Target, a putative pre-16S rRNA nuclease from Acidobacteriota: MSSTVDLASGGRVLALDLGKRRIGIAISDALRMTAQGLDTLVRTNIRSDILALEEIIHNRDVSLVLIGNPLHMSGHEGAGSAFARDFAERLSQHTGVAVRLWDERLTTVEAQRVLRQSGASIEKRARAVDKLSAVILLESYLDSLAGSDGEMPADAVF

Starting binder, a 72-residue minibinder: SRKRLNLLAIKLIVEYSEDVAFSMKGRIAYVLGGKPKRLEKIFDKLYDAKSDEEYDAAKKELLEFLDEKIAQ

Here is the predicted structure of the unmutated complex.
Amino acid sequence: MSSTVDLASGGRVLALDLGKRRIGIAISDALRMTAQGLDTLVRTNIRSDILALEEIIHNRDVSLVLIGNPLHMSGHEGAGSAFARDFAERLSQHTGVAVRLWDERLTTVEAQRVLRQSGASIEKRARAVDKLSAVILLESYLDSLAGSDGEMPADAVF
Amino acid sequence: SRKRLNLLAIKLIVEYSEDVAFSMKGRIAYVLGGKPKRLEKIFDKLYDAKSDEEYDAAKKELLEFLDEKIAQ
Repeated sequence: MSSTVDLASGGRVLALDLGKRRIGIAISDALRMTAQGLDTLVRTNIRSDILALEEIIHNRDVSLVLIGNPLHMSGHEGAGSAFARDFAERLSQHTGVAVRLWDERLTTVEAQRVLRQSGASIEKRARAVDKLSAVILLESYLDSLAGSDGEMPADAVF
Repeated sequence: SRKRLNLLAIKLIVEYSEDVAFSMKGRIAYVLGGKPKRLEKIFDKLYDAKSDEEYDAAKKELLEFLDEKIAQ
């Protein structure tokens, strides 16, 4: 059973992998079964970054946003985790769309998929790897929907 | 091993990504079963970098850290 936040809208899921200079982006299909990488967003400032994401959210009928969680386990807040929480709160307030911090796990299958990129040219590897990080984040979430019959851990929802 | 496989995949992502996602700290900590102080310091440097040079130096530190853990 999916959480009530996840079911409320019935639209696409957008996954964001926040970095210092760029935001990795992946989006699901409308049935929330597959993940596709989008071009990375070059960051400028938080206001402009949120406006750019708002455009994607509205144009692609996004009803849930995932942000990769810098804190995998409970612990002291670092600068990156405070930023991720602030970003999530602002994005949710600005767009009205639920935003969730998500802890993904790198599975053996996903690790092997990443390692297969090592045989590609340097340029192909760079482009593939930039998108793959956000895609793995989103696939982790989508896989949890397919296999979960139990209580899901409560991550921060905004 | 599964740990080594995951660390190699993480290293490739870090090495070829133009920008290291903040969530990567959590991914690494999960694979290692903890958050070493050195890992925390490296990610603070990535976040606080004021120039491309500072950022790239911190990224190099991260790759060296991963190489050490892979070798263990």

The site has two main parts. Binder helix 1 lies against a largely nonpolar target surface around Ala111, Val114 and Val129. The following loop and helices meet the target's Asp17 to Arg22 stretch, its Phe83 and its Glu104.

All structures and binding changes here come from a computer model, not from measurement. Each variant is made from the template, the best design so far, and compared with it. Edited residues always belong to the binder.

## Variant 1

Ile13 rests on target Val114 and Val129, while Arg27 forms salt bridges with target Asp17 and Glu104 and hydrogen-bonds to Ser133. What follows from Ile13→Trp and Arg27→His?

Prediction: Binding is much weaker, with no reliable placement of the binder. Tryptophan may be too bulky, and the shorter, mostly neutral histidine is unlikely to bridge both acids.

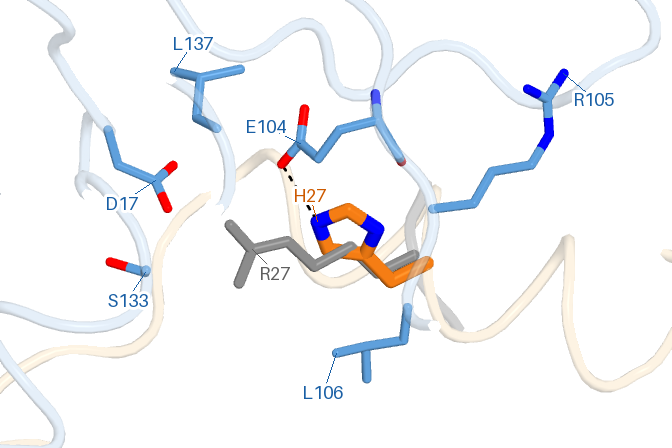
Arg27→His near target Asp17, Glu104 and Ser133, with the old side chain gray, the new one orange and target residues blue. Only one of the repeated predictions is pictured each time, with dashes for its possible hydrogen bonds; the description keeps to bonds found in a majority of the models.

## Variant 2

Asn6 lies against target Leu106, and Ala29 has no steady partner. How do Asn6→Ile and Ala29→Thr fare?

Prediction: The pair comes out ahead and becomes the template. Ile6 touches target Leu106 and Thr107, and Thr29 reaches target His72. A nonpolar side chain plausibly suits the leucine better than an amide, though either edit could be responsible.

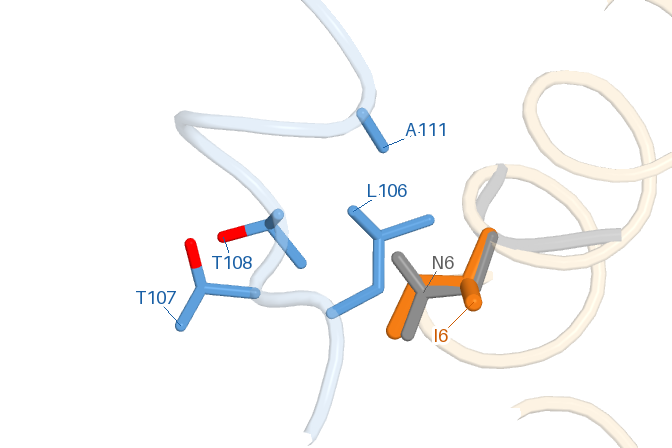
Asn6→Ile beside target Leu106, Thr107 and Thr108.

## Variant 3

Glu18 pairs with target Arg22, and Lys35 grazes target His72. Phe22 lies on target Leu18 to Lys20 and, like Tyr47, on Gly80 and Phe83. What do Glu18→Met, Phe22→Val, Lys35→Gln and Tyr47→Leu do?

Prediction: The variant ranks far worse, and its position on the target is uncertain. Removing two aromatic rings probably underfills the space beside target Phe83, and methionine cannot form a salt bridge.

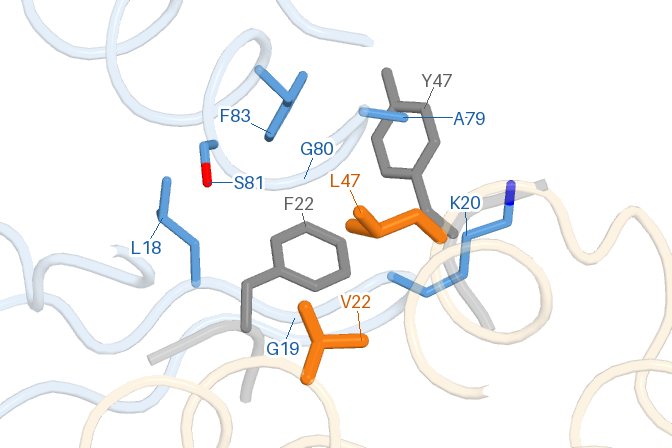
Phe22→Val and Tyr47→Leu, overlaid on the template's pose, near target Leu18, Lys20 and Phe83.

## Variant 4

Ala9 sits against target Ala111, Val114 and Leu115, and Ser17 hydrogen-bonds to target Asp130. Leu46 brushes target Lys20, while Tyr47 covers target Ala79, Gly80 and Phe83. Where do Ala9→Ile, Ser17→Leu, Leu46→Met and Tyr47→Arg lead?

Prediction: The calculation strongly disfavors them, and the binder sits differently. Ile9 now reaches target Glu110 and Ile136, Leu17 loses the hydrogen bond, and Met46 and Arg47 have no steady partners. The larger residue at 9 may displace helix 1.

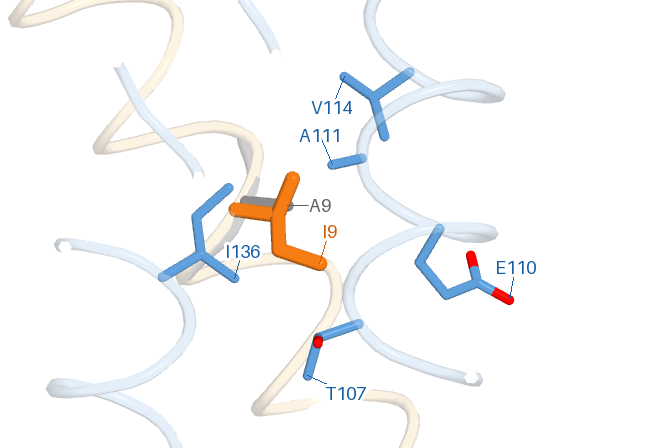
Ala9→Ile near target Glu110, Ala111, Val114 and Ile136, with the old binder overlaid on the variant's pose.

## Variant 5

Lys35 skims the target's His72 loop, and Tyr55 leans on target Lys20 and Arg21. What comes of Lys35→Ala and Tyr55→Glu?

Prediction: Binding is about the same, so the template stays. Glu55 gains a salt bridge to target Arg21 while binder Asp52 loses its own, which may amount to an even trade.

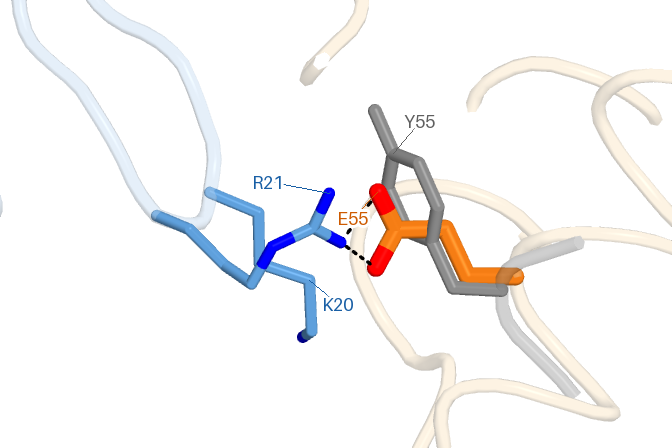
Tyr55→Glu beside target Lys20 and Arg21.

## Variant 6

Leu5 and Ala9 share target Ala111 and Leu115, Arg27 bridges target Asp17 and Glu104, and Thr29 touches target His72. How does the binder respond to Leu5→Glu, Ala9→Gly, Arg27→Asn and Thr29→Ala?

Prediction: It comes out behind. Glu5 and Gly9 make only faint contact, Ala29 has no steady partner, and Asn27 replaces two salt bridges with a hydrogen bond to target Glu104. Looser packing along helix 1 may contribute, especially as glycine also destabilizes helices.

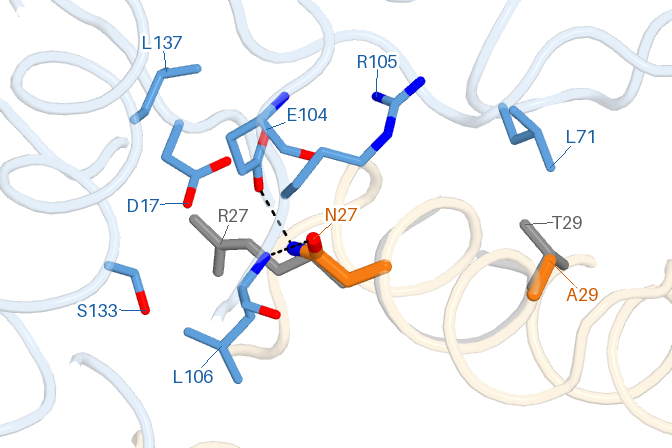
Arg27→Asn and Thr29→Ala, with target Asp17, Leu71, Glu104 and Ser133.

## Variant 7

Ala21 touches target Asp17, and Ser23 hydrogen-bonds to it. Gly26 grazes target Pro70, and Tyr47 rests on target Phe83. What is the effect of Ala21→Met, Ser23→Lys, Gly26→Ala and Tyr47→Arg?

Prediction: This variant is far inferior by the score, and no dependable complex emerges. Lysine could in principle pair with target Asp17, but three small residues grow at once, so crowding is a likely cause.

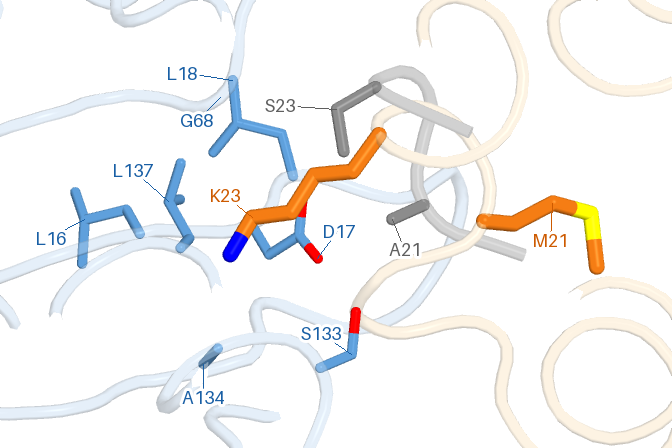
Ser23→Lys and Ala21→Met, overlaid on the template's pose, near target Asp17 and Gly68.

## Variant 8

Ile10 barely reaches target Leu106, Tyr16 hydrogen-bonds to target Arg125, Arg27 pairs with target Asp17 and Glu104, and Ala49's backbone bonds to target Lys20. What happens with Ile10→Gln, Tyr16→Gln, Arg27→Glu and Ala49→Val?

Prediction: Binding is far weaker, and the model cannot settle on a pose. Glu27 would put a negative charge beside two target acids, making repulsion a plausible contributor.

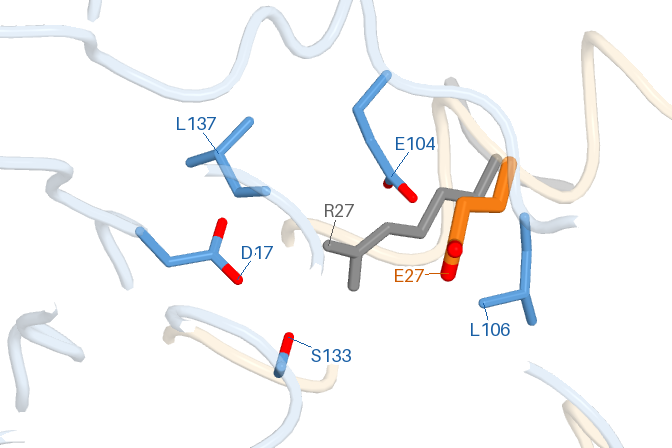
Arg27→Glu, overlaid on the template's pose, near target Asp17, Glu104 and Ser133.

## Variant 9

Phe22 makes a backbone hydrogen bond with target Leu18, and both it and Tyr47 press on target Phe83. How do Phe22→Pro and Tyr47→Glu compare?

Prediction: They fall far behind, leaving the binding mode unresolved. Proline has no backbone NH to donate, and glutamate brings charge to a nonpolar patch. Losing both rings probably matters too.

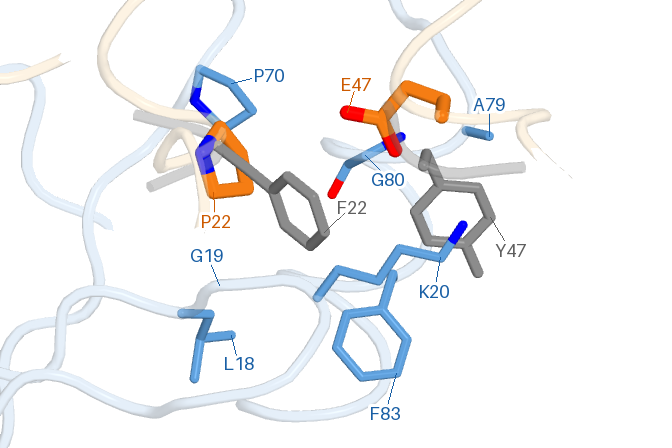
Phe22→Pro and Tyr47→Glu near target Leu18, Gly80 and Phe83.

## Variant 10

Lys35 lightly touches target His72, Ser74 and His76, and Asp44 skims target Gly78 and Ala79. What do Lys35→Ser and Asp44→Asn bring?

Prediction: The calculation favors the pair, and both edits enter the template. Ser35 has no steady partner and Asn44 only brushes target Ala79, so the contacts do not explain the gain.

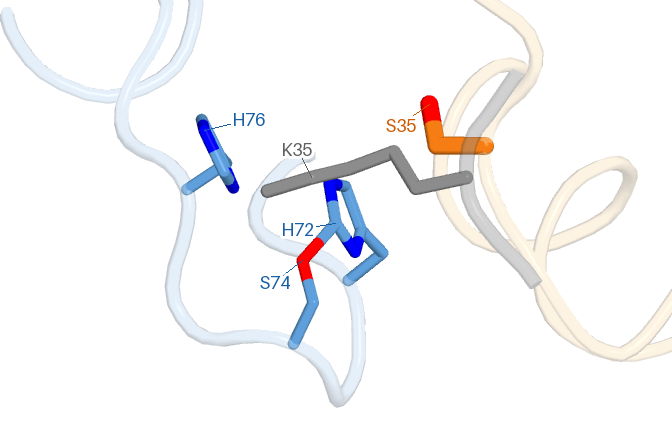
Lys35→Ser near target His72, Ser74 and His76.

## Variant 11

Tyr16 hydrogen-bonds to target Arg125, Gly26 grazes target Pro70, Leu46 brushes target Lys20, and Tyr47 covers target Ala79 to Gly80 and Phe83. How do Tyr16→Leu, Gly26→Lys, Leu46→Asp and Tyr47→Phe rank?

Prediction: They rank much worse. Phe47 keeps tyrosine's contacts, but Leu16 loses the hydrogen bond. Lys26 meets target Leu71 while binder Phe22 leaves target Pro70, suggesting that the long lysine nudges helix 2 aside.

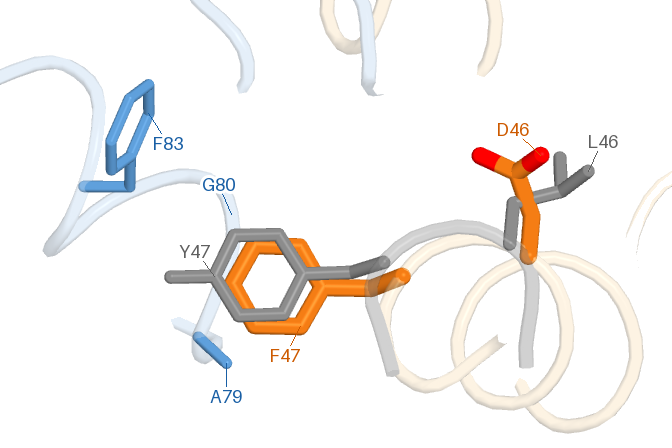
Tyr47→Phe and Leu46→Asp, with target Ala79, Gly80 and Phe83.

## Variant 12

Leu5 touches target Thr108, Ala111, Gln112 and Leu115, and Leu12 touches target Val114, Ser118 and Val129. What results from Leu5→Glu and Leu12→Phe?

Prediction: The variant is roughly level with the template and is not kept. Glu5 retains only target Gln112, now with a hydrogen bond, while Phe12 extends to target Gln117 and Arg125. The ring's wider coverage may offset the lost packing.

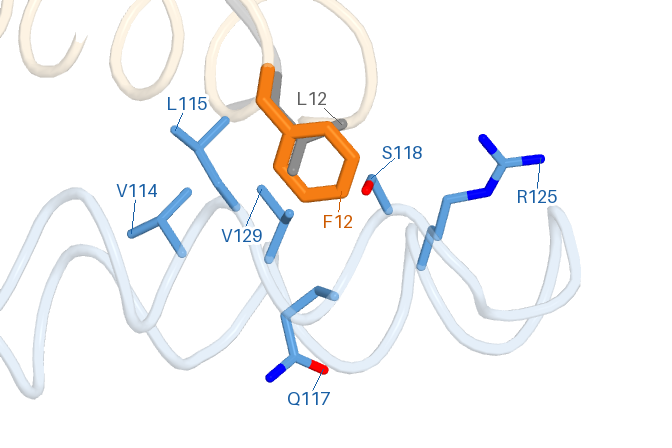
Leu12→Phe among target Val114, Gln117, Ser118, Arg125 and Val129.

## Variant 13

Ala21 touches target Asp17, Lys25 grazes target Pro70, Arg27 bonds to target Glu104 and Ser133, and Val31 has no steady partner. What do Ala21→Ser, Lys25→Leu, Arg27→Asn and Val31→Ser change?

Prediction: Binding hardly shifts, and the template stands. Ser21 hydrogen-bonds to target Asp17 as binder Ser23 lets go, and Asn27 bonds to the backbone of target Leu106. These substitute bonds may compensate, so arginine appears replaceable in this setting.

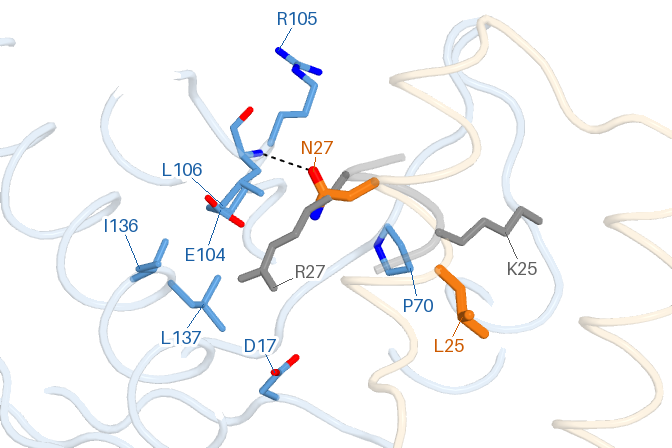
Arg27→Asn and Lys25→Leu, with target Asp17, Pro70, Glu104 and Leu106.

## Variant 14

Ala9 fits against target Ala111 and Val114, and Ser17 skims target Val129. Ser23 bonds to target Asp17 beside Gly68, while Met24 lacks a steady contact. How do Ala9→Thr, Ser17→Thr, Ser23→Met and Met24→Ile perform?

Prediction: They are heavily disfavored, with no trustworthy pose. Methionine removes the hydroxyl that binds target Asp17, and the larger side chains at 9 and 23 may not fit.

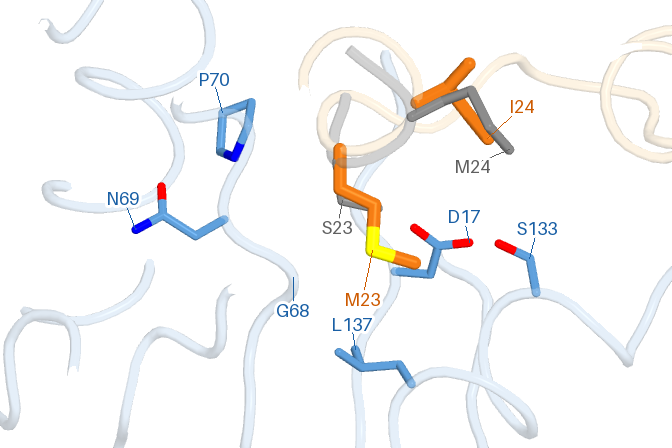
Ser23→Met and Met24→Ile near target Asp17, Gly68 and Pro70.

## Variant 15

Phe22 and Tyr47 share target Gly80 and Phe83, Thr29 grazes target His72, and Tyr55 leans on target Lys20 and Arg21. What is the outcome of Phe22→Tyr, Thr29→Tyr, Tyr47→Phe and Tyr55→His?

Prediction: The variant is much inferior by the score, despite new hydrogen bonds from Tyr22 to the target's Lys20 backbone and from His55 to target Arg21. Tyr22 loses target Gly80, Phe47 loses target Phe83, and Tyr29 meets target Leu71. The added bulk may disturb how the rings sit.

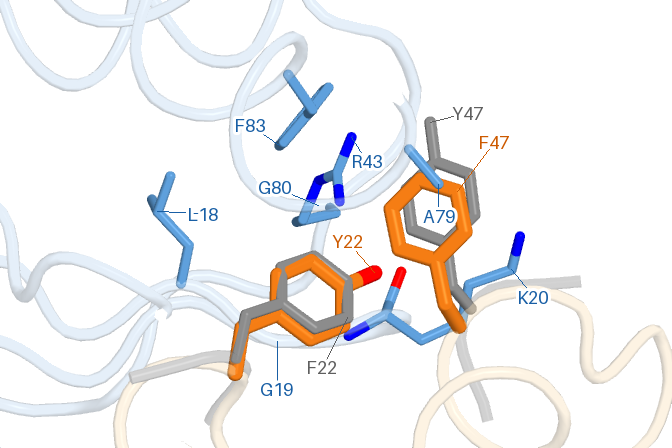
Phe22→Tyr and Tyr47→Phe near target Lys20, Gly80 and Phe83.

## Variant 16

Leu8 touches target Leu115, Leu12 rests on target Val114, Ser118 and Val129, Glu18 pairs with target Arg22, and Thr29 grazes target His72. What follows from Leu8→Glu, Leu12→Phe, Glu18→Arg and Thr29→Ala?

Prediction: Binding is stronger, and this becomes the template. Arg18 forms a salt bridge with target Asp130, despite lying near the like charge of Arg22. Phe12 adds target Gln117 and Arg125, while Glu8 and Ala29 touch target Leu115 and His72, respectively. The new bridge and broader packing may both help, but no edit is isolated.

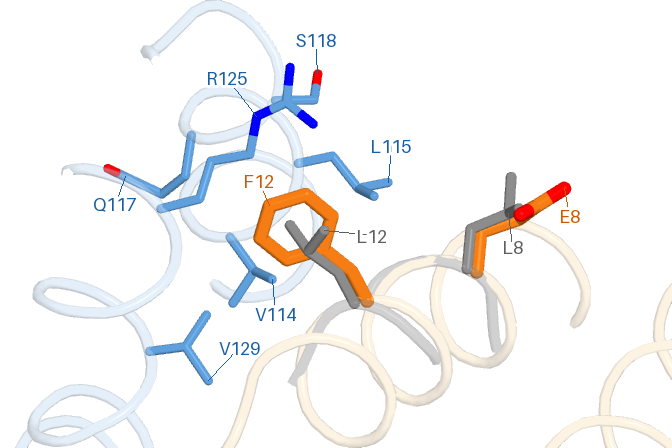
Leu12→Phe and Leu8→Glu near target Val114, Leu115, Gln117 and Arg125.

## Variant 17

Arg18 pairs with target Asp130, and Ser35 now touches target His72. What do Arg18→Met and Ser35→Asp do?

Prediction: The pair ranks far worse and cannot be placed with confidence. Methionine may leave target Asp130 and Arg22 without a charged partner, although Asp35 could share the blame.

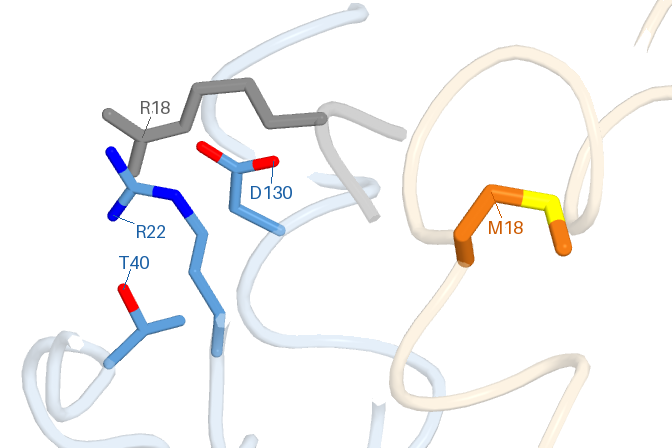
Arg18→Met, overlaid on the template's pose, near target Arg22, Thr40 and Asp130.

## What the target wants

Variant 16 is the best design overall, with a confidently modelled interface and predicted binding far stronger than at the start. It carries Asn6→Ile, Leu8→Glu, Leu12→Phe, Glu18→Arg, Lys35→Ser and Asp44→Asn.

Final binder: SRKRLILEAIKFIVEYSRDVAFSMKGRIAYVLGGSPKRLEKIFNKLYDAKSDEEYDAAKKELLEFLDEKIAQ

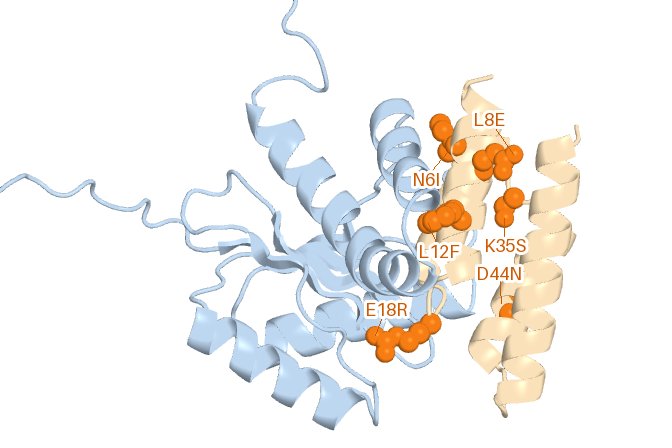
The final complex, with the target pale blue, the binder pale orange and side chains that differ from the start as orange spheres.

Since every variant combines edits, preferences at single positions are inferences. Along binder helix 1, the predictions favor nonpolar Ile6, Phe12 and Ile13 around a small Ala9, covering the target from Leu106 to Val129, with Tyr16 bonding to target Arg125.

In the binder's loop, they favor a charged residue at 18, with arginine facing target Asp130 in the best design. Binder Asp19, never edited, grips the target's Lys20 to Arg22 backbone. Binder Phe22 and Tyr47 supply aromatic rings against target Phe83, and every variant altering either ranks far worse. Near target Asp17, the predictions favor small residues at binder positions 21, 23 and 26, plus a hydrogen-bond donor at 27, where arginine serves and asparagine is sometimes tolerated.

The calculation argues against enlarging binder positions 9, 13, 23 or 26, placing an acid at 27 or methionine at 18, and replacing the rings at 16, 22 or 47.